Changes to a minibinder against a putative pre-16S rRNA nuclease

The target was a putative bacterial pre-16S rRNA nuclease, possibly a single domain of it. The site lay across two helices, the loop between them and a neighbouring strand.

Target sequence: MRILGLDFGDRHIGLSLSDPLGITAQPLGQYTLSGEEENKRHFAELVRRYEIKAIVVGIPLRMDGSSGTRAEKTRQFAAWLEKILHLPVHLWDERLTTQQAASIMQEQKVGWKTKKKIEHQISATLILQSYLDSRPSQDHVPQDS

Starting binder, 70 residues: QSARARRRRRRRRRRQLIKYLLDVIDREEKDMAEEEDELDEEDREENRQDQYGLRQVKRTLRQQLEALDQ

The two are predicted to dock like this:
Amino acid sequence: MRILGLDFGDRHIGLSLSDPLGITAQPLGQYTLSGEEENKRHFAELVRRYEIKAIVVGIPLRMDGSSGTRAEKTRQFAAWLEKILHLPVHLWDERLTTQQAASIMQEQKVGWKTKKKIEHQISATLILQSYLDSRPSQDHVPQDS
Amino acid sequence: QSARARRRRRRRRRRQLIKYLLDVIDREEKDMAEEEDELDEEDREENRQDQYGLRQVKRTLRQQLEALDQ
């Protein structure tokens, strides 16, 4: 079963995807929000293509300009996803993952638009990996190898 | 024992983060190179400067990755 990880933003959403066993996350690119029907179609296609069974959405708690407004928009988006996709959608605290990505990119001299694209994809991957690491193993064999 | 385990986990997470960054940066650099001819001159110059900047980021990240393997 695969899990989709999202870094929600006002215009762009970073995407990540777990392996079929739900152990490791990998970047899956970025989606630019459009009209509601187009957004619905896009996420429905991702769910069908990858046989996604759950979604994790990072919730941007206050840090470096994050506000309660952004967290509320994220909750609304997560509720909308759950409604249209009929899949479990989990909110996941992204403050640590966002800080890690921002710290690395802050040290580098790259244009702000390009940096933002990279940061969204990394954040989505870190959010998902943090979620996967927090879950109890479902294998009958330990995962420490 | 506990402090050593924590250091190993942080080292592993740092290595993993660097690998994710290298992968995403490689894809972005390739996309920027493919888009270059479709841009006007002003945007094309910005695109080239960002490509160069991303190459420098990758060089630094590879050095950090090598340091973690020591």

The target's helices presented Ile104, Met105, Ile118, Ile122 and Leu126, along with the polar Thr114, Lys117, Gln121, Thr125 and Gln129. Its loop contributed Gln108 to Gly111, and its strand Ala25 to Gly29. All structures and outcomes here were computed, and none was measured at the bench. Each step changed the parent, meaning the best binder so far, and was compared with it.

The first step, p.Arg27Glu + p.Glu28Leu, decreased predicted affinity sharply. In the binder's first helix, Glu28 had rested against target Lys117 and hydrogen-bonded to Gln121, while Arg27 only grazed the site. The variant could not be placed reliably. Leucine's inability to form that bond was a plausible cause, though the charge reversal next door may have contributed.

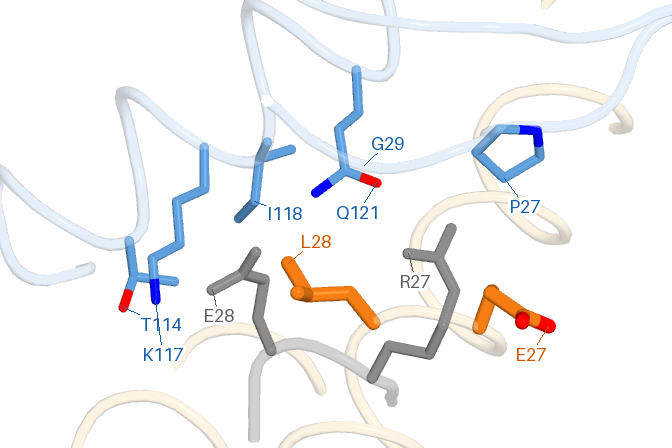
The p.Arg27Glu + p.Glu28Leu changes near target Pro27, Lys117 and Gln121, with old side chains gray, new ones orange and target residues blue. Each close-up shows one of several predicted models, with close polar atoms joined by dashes; the text goes by what most predictions agree on, which may be fewer bonds.

With p.Arg14Tyr + p.Leu17Val + p.Met32Gln, the predicted effect was neutral, and the parent stayed. The binder shifted: Tyr14 hydrogen-bonded to target Asp133 and Gln32 to target Thr114, while position 17 left target Ile104 and Leu126 for Gln129. Binder Val24 and Leu54 each lost some hydrophobic packing, so gains at the rim may have offset losses in the middle.

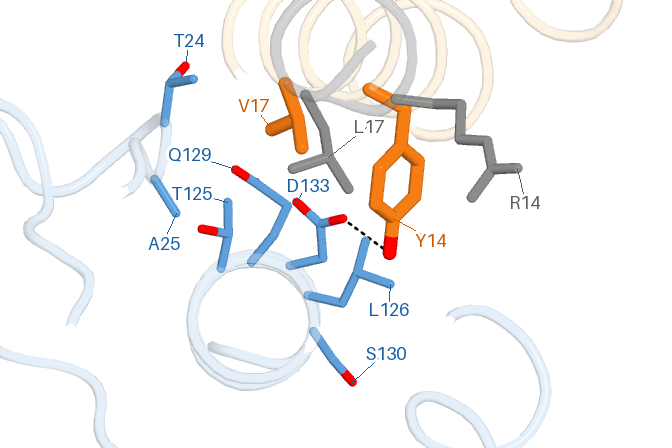
The p.Arg14Tyr + p.Leu17Val changes beside target Leu126, Gln129 and Asp133, with the old binder overlaid on the new pose.

The calculation disfavored p.Gln16Gly + p.Tyr20Asn + p.Gly53Ser. Binder Tyr20 had bridged the target's strand and helix, hydrogen-bonding to the Ala25 backbone and Gln129 while lying against Thr125 and Leu126. No dependable pose emerged. Asparagine was probably too short to span that gap, and glycine at 16 could also have loosened the helix.

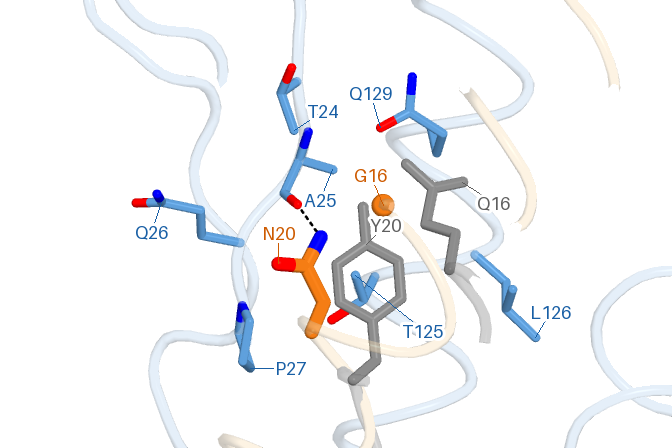
The p.Gln16Gly + p.Tyr20Asn changes with target Ala25, Thr125, Leu126 and Gln129.

Next, p.Leu17Trp + p.Asp23Lys + p.Asp50Val had a strongly negative predicted effect. Binder Leu17 had touched target Ile104 and Leu126, and Asp50, in the second helix, had hydrogen-bonded to the target's Gly111 backbone and Thr114. Valine's side chain cannot make those bonds, and tryptophan might have been too bulky, but the variant's placement was too uncertain to tell.

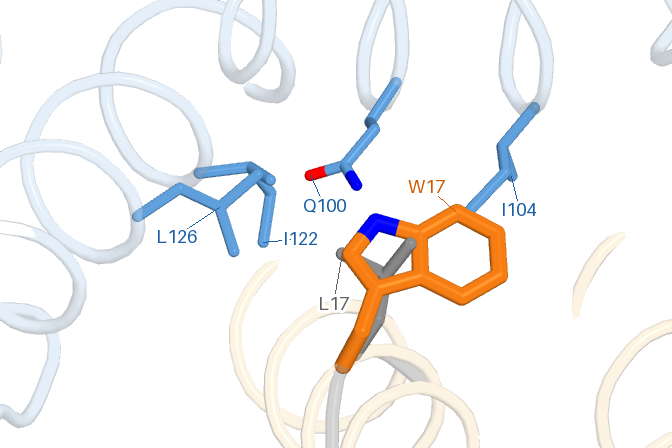
The p.Leu17Trp change near target Ile104 and Leu126, with the variant overlaid on the earlier pose.

Predicted affinity decreased steeply with p.Gln16Val + p.Ile25Ser, and no trustworthy pose remained. Binder Gln16 had no regular partner, whereas Ile25 had leaned on target Ile118. Setting a small polar serine against that hydrophobic side chain seemed the likelier problem.

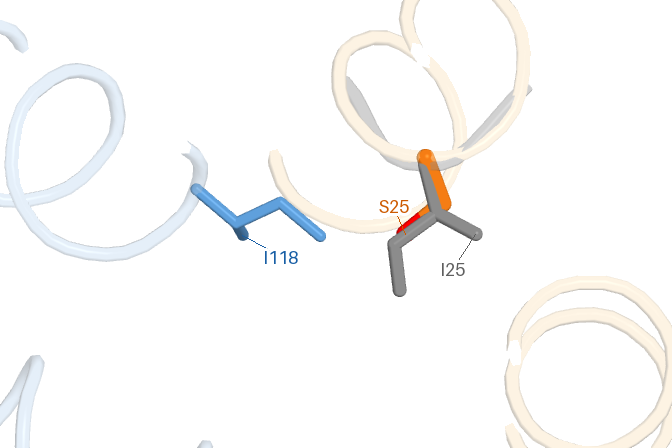
The p.Ile25Ser change opposite target Ile118.

In the second helix, p.Leu54Asn + p.Val57Ser was strongly disfavored by the calculation. Binder Leu54 had covered target Val110, Thr114 and Ile118, and Val57 had met target Gln108. The variant found no clear position, perhaps because these polar replacements stripped the helix of its hydrophobic contact surface.

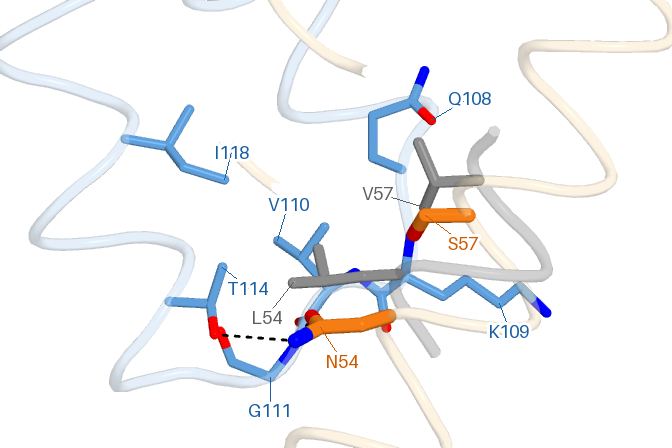
The p.Leu54Asn + p.Val57Ser changes with target Gln108, Val110, Thr114 and Ile118.

At the same positions, p.Leu54Phe + p.Val57Asn brought a large decrease in predicted affinity, again without a reliable pose. Position 54 stayed hydrophobic this time, so the ring may have fitted poorly beside the target loop, asparagine may have been too polar for 57, or both.

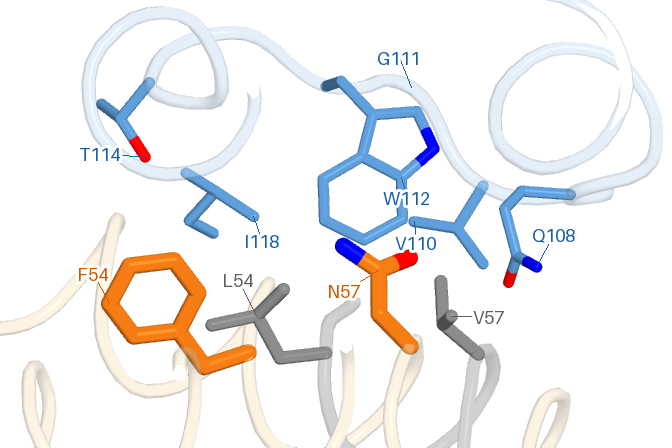
The p.Leu54Phe + p.Val57Asn changes near target Gln108, Val110 and Ile118.

The predicted effect of p.Gln16Arg + p.Arg27Glu was negative. Binder Arg16 reached target Thr24, but Glu27 gave up the arginine's glancing contact with target Pro27, Gly29 and Gln121. Such small differences did not clearly explain the result.

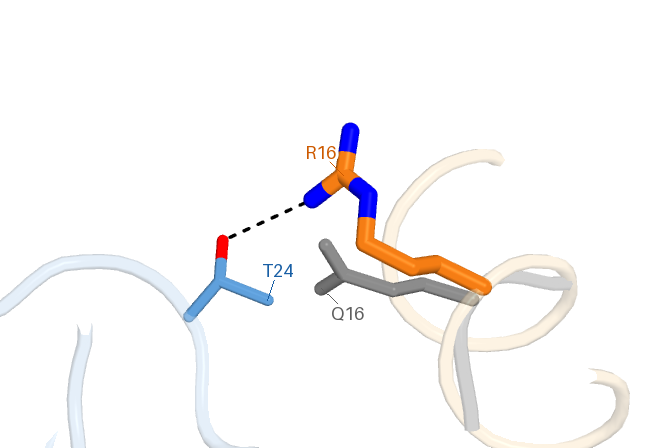
The p.Gln16Arg change beside target Thr24, with the old binder overlaid on the new pose.

For p.Arg27Val + p.Gly53Arg, predicted affinity decreased. Binder Arg53 lay along target Lys109 and Val110 and hydrogen-bonded to the Lys109 backbone, while Val27 made no lasting contact. As in the previous step, a new contact did not make up for removing Arg27, hinting that this arginine mattered more than its light touch suggested.

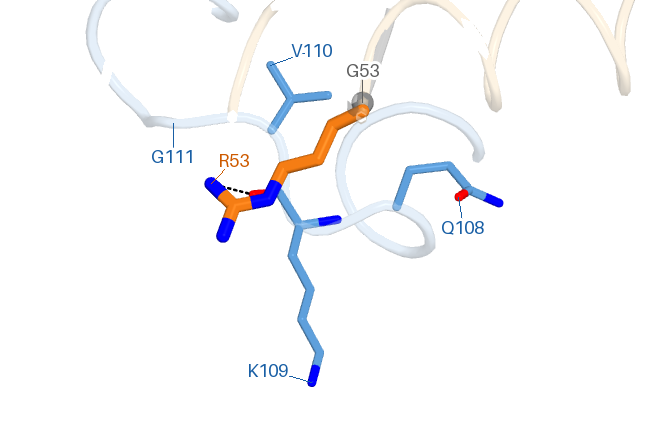
The p.Gly53Arg change at target Lys109 and Val110, with the old binder overlaid on the new pose.

The combination p.Leu21Val + p.Glu28Leu + p.Asp50Ser was heavily disfavored in the calculation, which could not settle on a pose. It shortened the binder side chain facing target Ile104 and Ile122 and removed the carboxylates that had bonded to target Gln121, Gly111 and Thr114. Any of these losses could have been responsible.

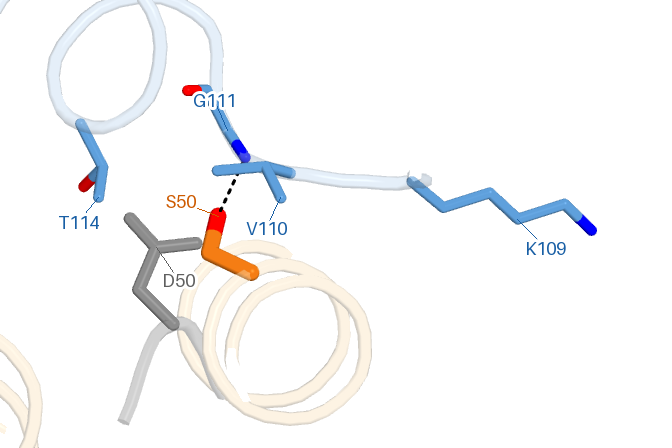
The p.Asp50Ser change near target Gly111 and Thr114.

With p.Leu21Phe + p.Asp23Glu, predicted affinity increased, and the variant became the parent. Binder Phe21 kept leucine's contacts with target Ile104 and Ile122 and extended to Ala101, Met105 and Ile118. The longer Glu23 settled against target Pro27. The ring appeared to fill the hydrophobic hollow between the target helices more completely, although the two changes were not tested apart.

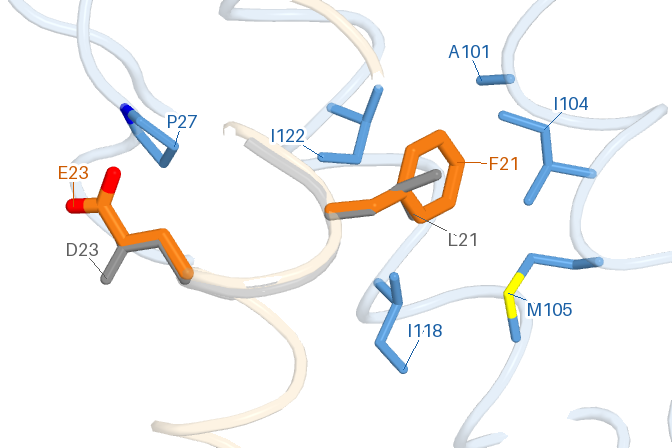
The p.Leu21Phe + p.Asp23Glu changes with target Pro27, Ala101, Ile104, Met105, Ile118 and Ile122.

On this parent, p.Gln16Tyr + p.Phe21Trp had a negative predicted effect. Binder Tyr16 met target Thr24, while Trp21 picked up target Leu126 but lost Ala101, Met105 and Ile118. The hydrogen bonds from binder Tyr20 to target Gln129 and from binder Glu28 to target Gln121 also disappeared. The indole may have been too large to sit where the phenyl ring had.

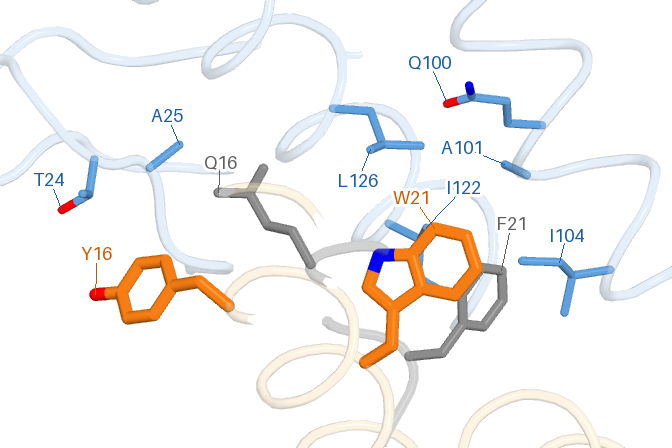
The p.Gln16Tyr + p.Phe21Trp changes near target Thr24, Ile104, Ile122 and Leu126.

The pair p.Tyr20Gln + p.Arg27Val decreased predicted affinity greatly. Binder Gln20 still bonded to the target's Ala25 backbone but no longer reached Thr125, Leu126 or Gln129. Val27 lacked the hydrogen bond to target Gln121 that Arg27 made in this parent. The binder moved, and its Phe21, Glu23 and Glu28 also lost contacts. Keeping the bond to the strand was apparently not enough.

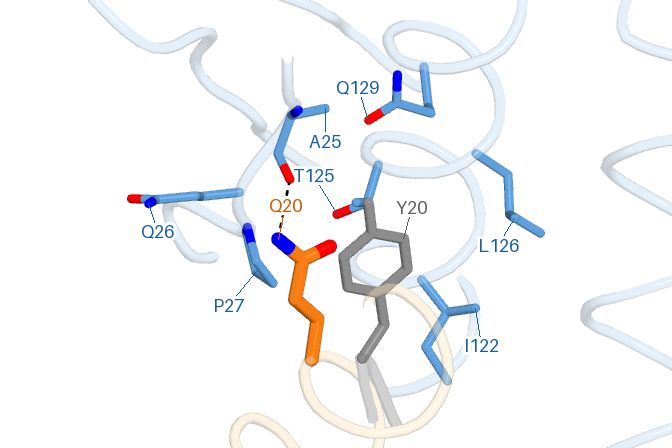
The p.Tyr20Gln change among target Ala25, Pro27, Thr125, Leu126 and Gln129.

The calculation favored p.Ala3Pro + p.Tyr20Trp + p.Ile25Val, and all three were carried forward. Binder Trp20 bonded to the target's Ala25 backbone and lay against Pro27, Thr125, Leu126 and Gln129, though without tyrosine's bond to Gln129. Val25 still met target Ile118, Pro3 stayed out of contact, and Glu23 slipped off target Pro27. The broader ring may have covered this surface better, but the contacts showed no obvious gain.

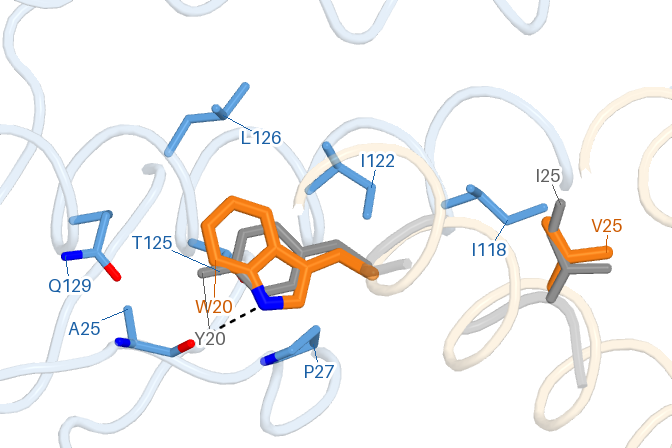
The p.Tyr20Trp + p.Ile25Val changes with target Ala25, Pro27, Ile118, Leu126 and Gln129.

The predicted effect of p.Met32Leu + p.Val57Phe was positive, making this the new parent. Where valine had reached only target Gln108, binder Phe57 also covered target Ile104 and Met105. Leu32 let go of target Thr114, which binder Glu28 now touched. The gain plausibly came from the second helix joining Phe21 on the same hydrophobic patch, though neither change was isolated.

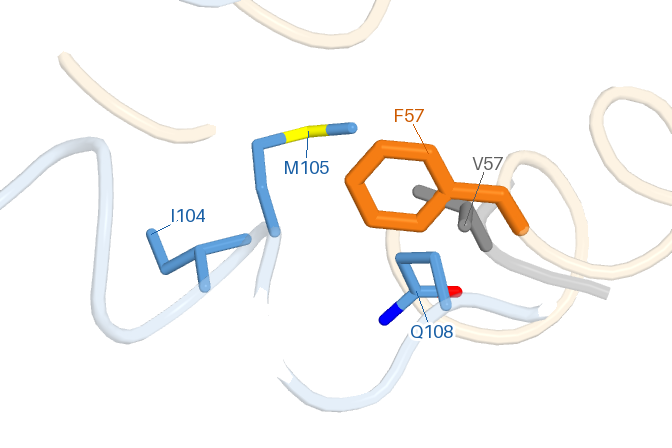
The p.Val57Phe change facing target Ile104, Met105 and Gln108.

Then p.Glu23Asp + p.Asp31Glu + p.Leu54Phe was strongly disfavored by the calculation. Binder Glu31 formed a salt bridge with target Lys117, and Glu28 regained its bond to target Gln121. However, Phe54 traded target Val110 for Ile118, Asp50 also left Val110, Val24 lost target Ile122, and Asp23 scarcely reached target Pro27. Both variants carrying Phe54 had now fared badly, suggesting that a ring there disturbed the fit against the loop.

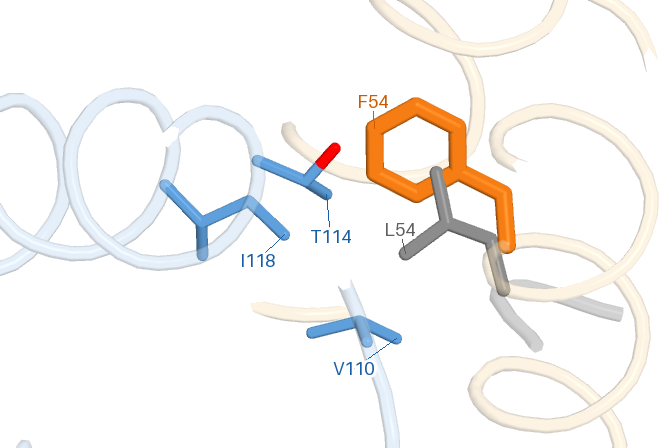
The p.Leu54Phe change near target Val110, Thr114 and Ile118.

A large decrease in predicted affinity followed p.Trp20Leu + p.Asp50Arg + p.Leu54Met. Binder Leu20 kept hydrophobic contacts but could not bond to the target's Ala25 backbone. Arg50 lost the aspartate's hold on target Val110, Gly111 and Thr114, and Met54 moved from target Val110 to Ile118. New contacts farther along the second helix seemingly could not replace the backbone bonds at both edges of the site.

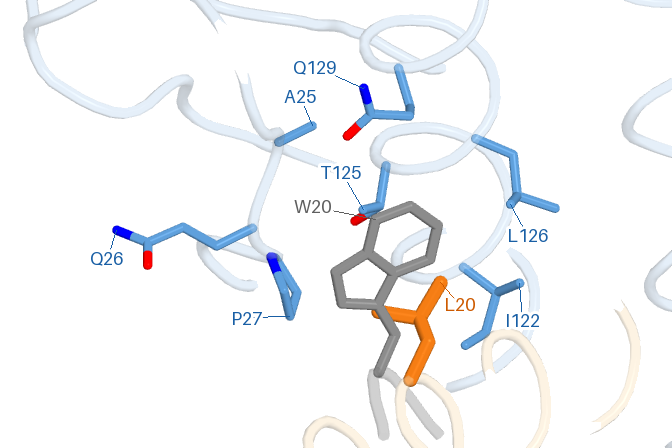
The p.Trp20Leu change with target Ala25, Pro27, Ile122, Thr125 and Leu126.

For p.Phe21Leu + p.Glu28Phe + p.Asp31Glu, the predicted effect was strongly negative. Binder Leu21 reached only target Ile104 and Ile122. Phe28 lay against target Lys117, Ile118 and Gln121 but forfeited the parent's salt bridge to Lys117, and Glu31 did not take it over. Binder Val25 and Phe57 lost packing too. An underfilled hollow and a missing charge pair were both likely contributors.

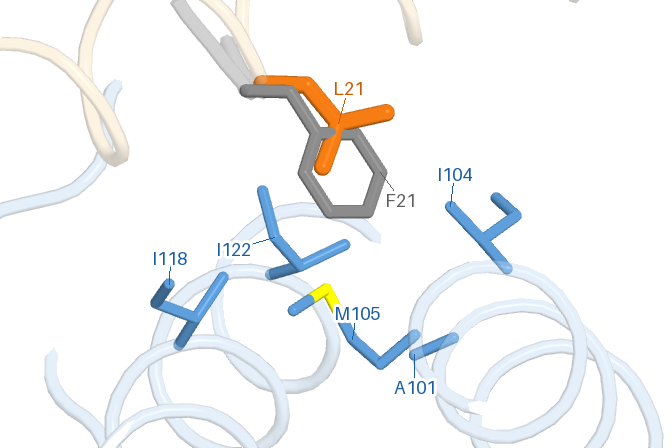
The p.Phe21Leu change among target Ala101, Ile104, Met105, Ile118 and Ile122.

The best design overall carried p.Ala3Pro + p.Tyr20Trp + p.Leu21Phe + p.Asp23Glu + p.Ile25Val + p.Met32Leu + p.Val57Phe. The calculation favored it over the starting binder by a wide margin and modelled its interface with confidence.

Final binder: QSPRARRRRRRRRRRQLIKWFLEVVDREEKDLAEEEDELDEEDREENRQDQYGLRQFKRTLRQQLEALDQ

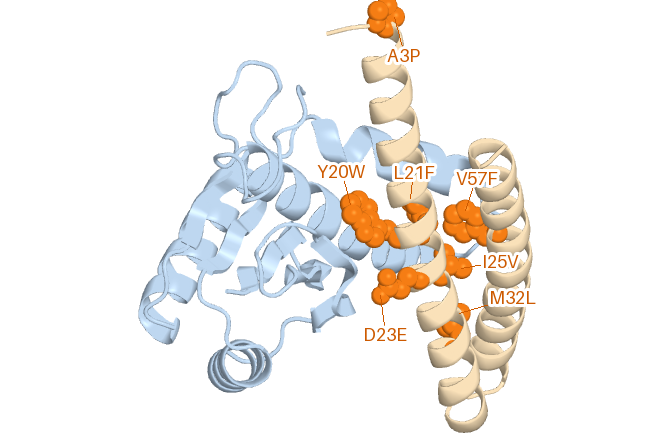
The whole final complex, with the target pale blue, the binder pale orange and side chains that differ from the start as orange spheres.

Taken together, the predictions favored aromatic rings of a suitable size over the target's hydrophobic surface. Phenylalanine at binder position 21 reached across the hollow from target Ala101 to Ile122, where designs with leucine or tryptophan did less well, and phenylalanine at 57 added cover over target Ile104 and Met105. Position 20 suited a ring that can also donate a hydrogen bond, tryptophan or tyrosine, linking the target's Ala25 backbone to its helix. Aliphatic residues at binder positions 17, 24, 25 and 54 completed the packing, with leucine preferred at 54.

Around that core, the predictions favored keeping binder Asp50 for target Gly111 and Thr114, binder Glu28 for target Lys117, and binder Arg27 for target Gln121. They disfavored designs that replaced these residues, removed the ring at 20, put small polar side chains at 25, 54 or 57, or put phenylalanine at 54, and extra contacts at the rim did not rescue such designs. Because every step combined changes, these preferences for single positions remained inferences.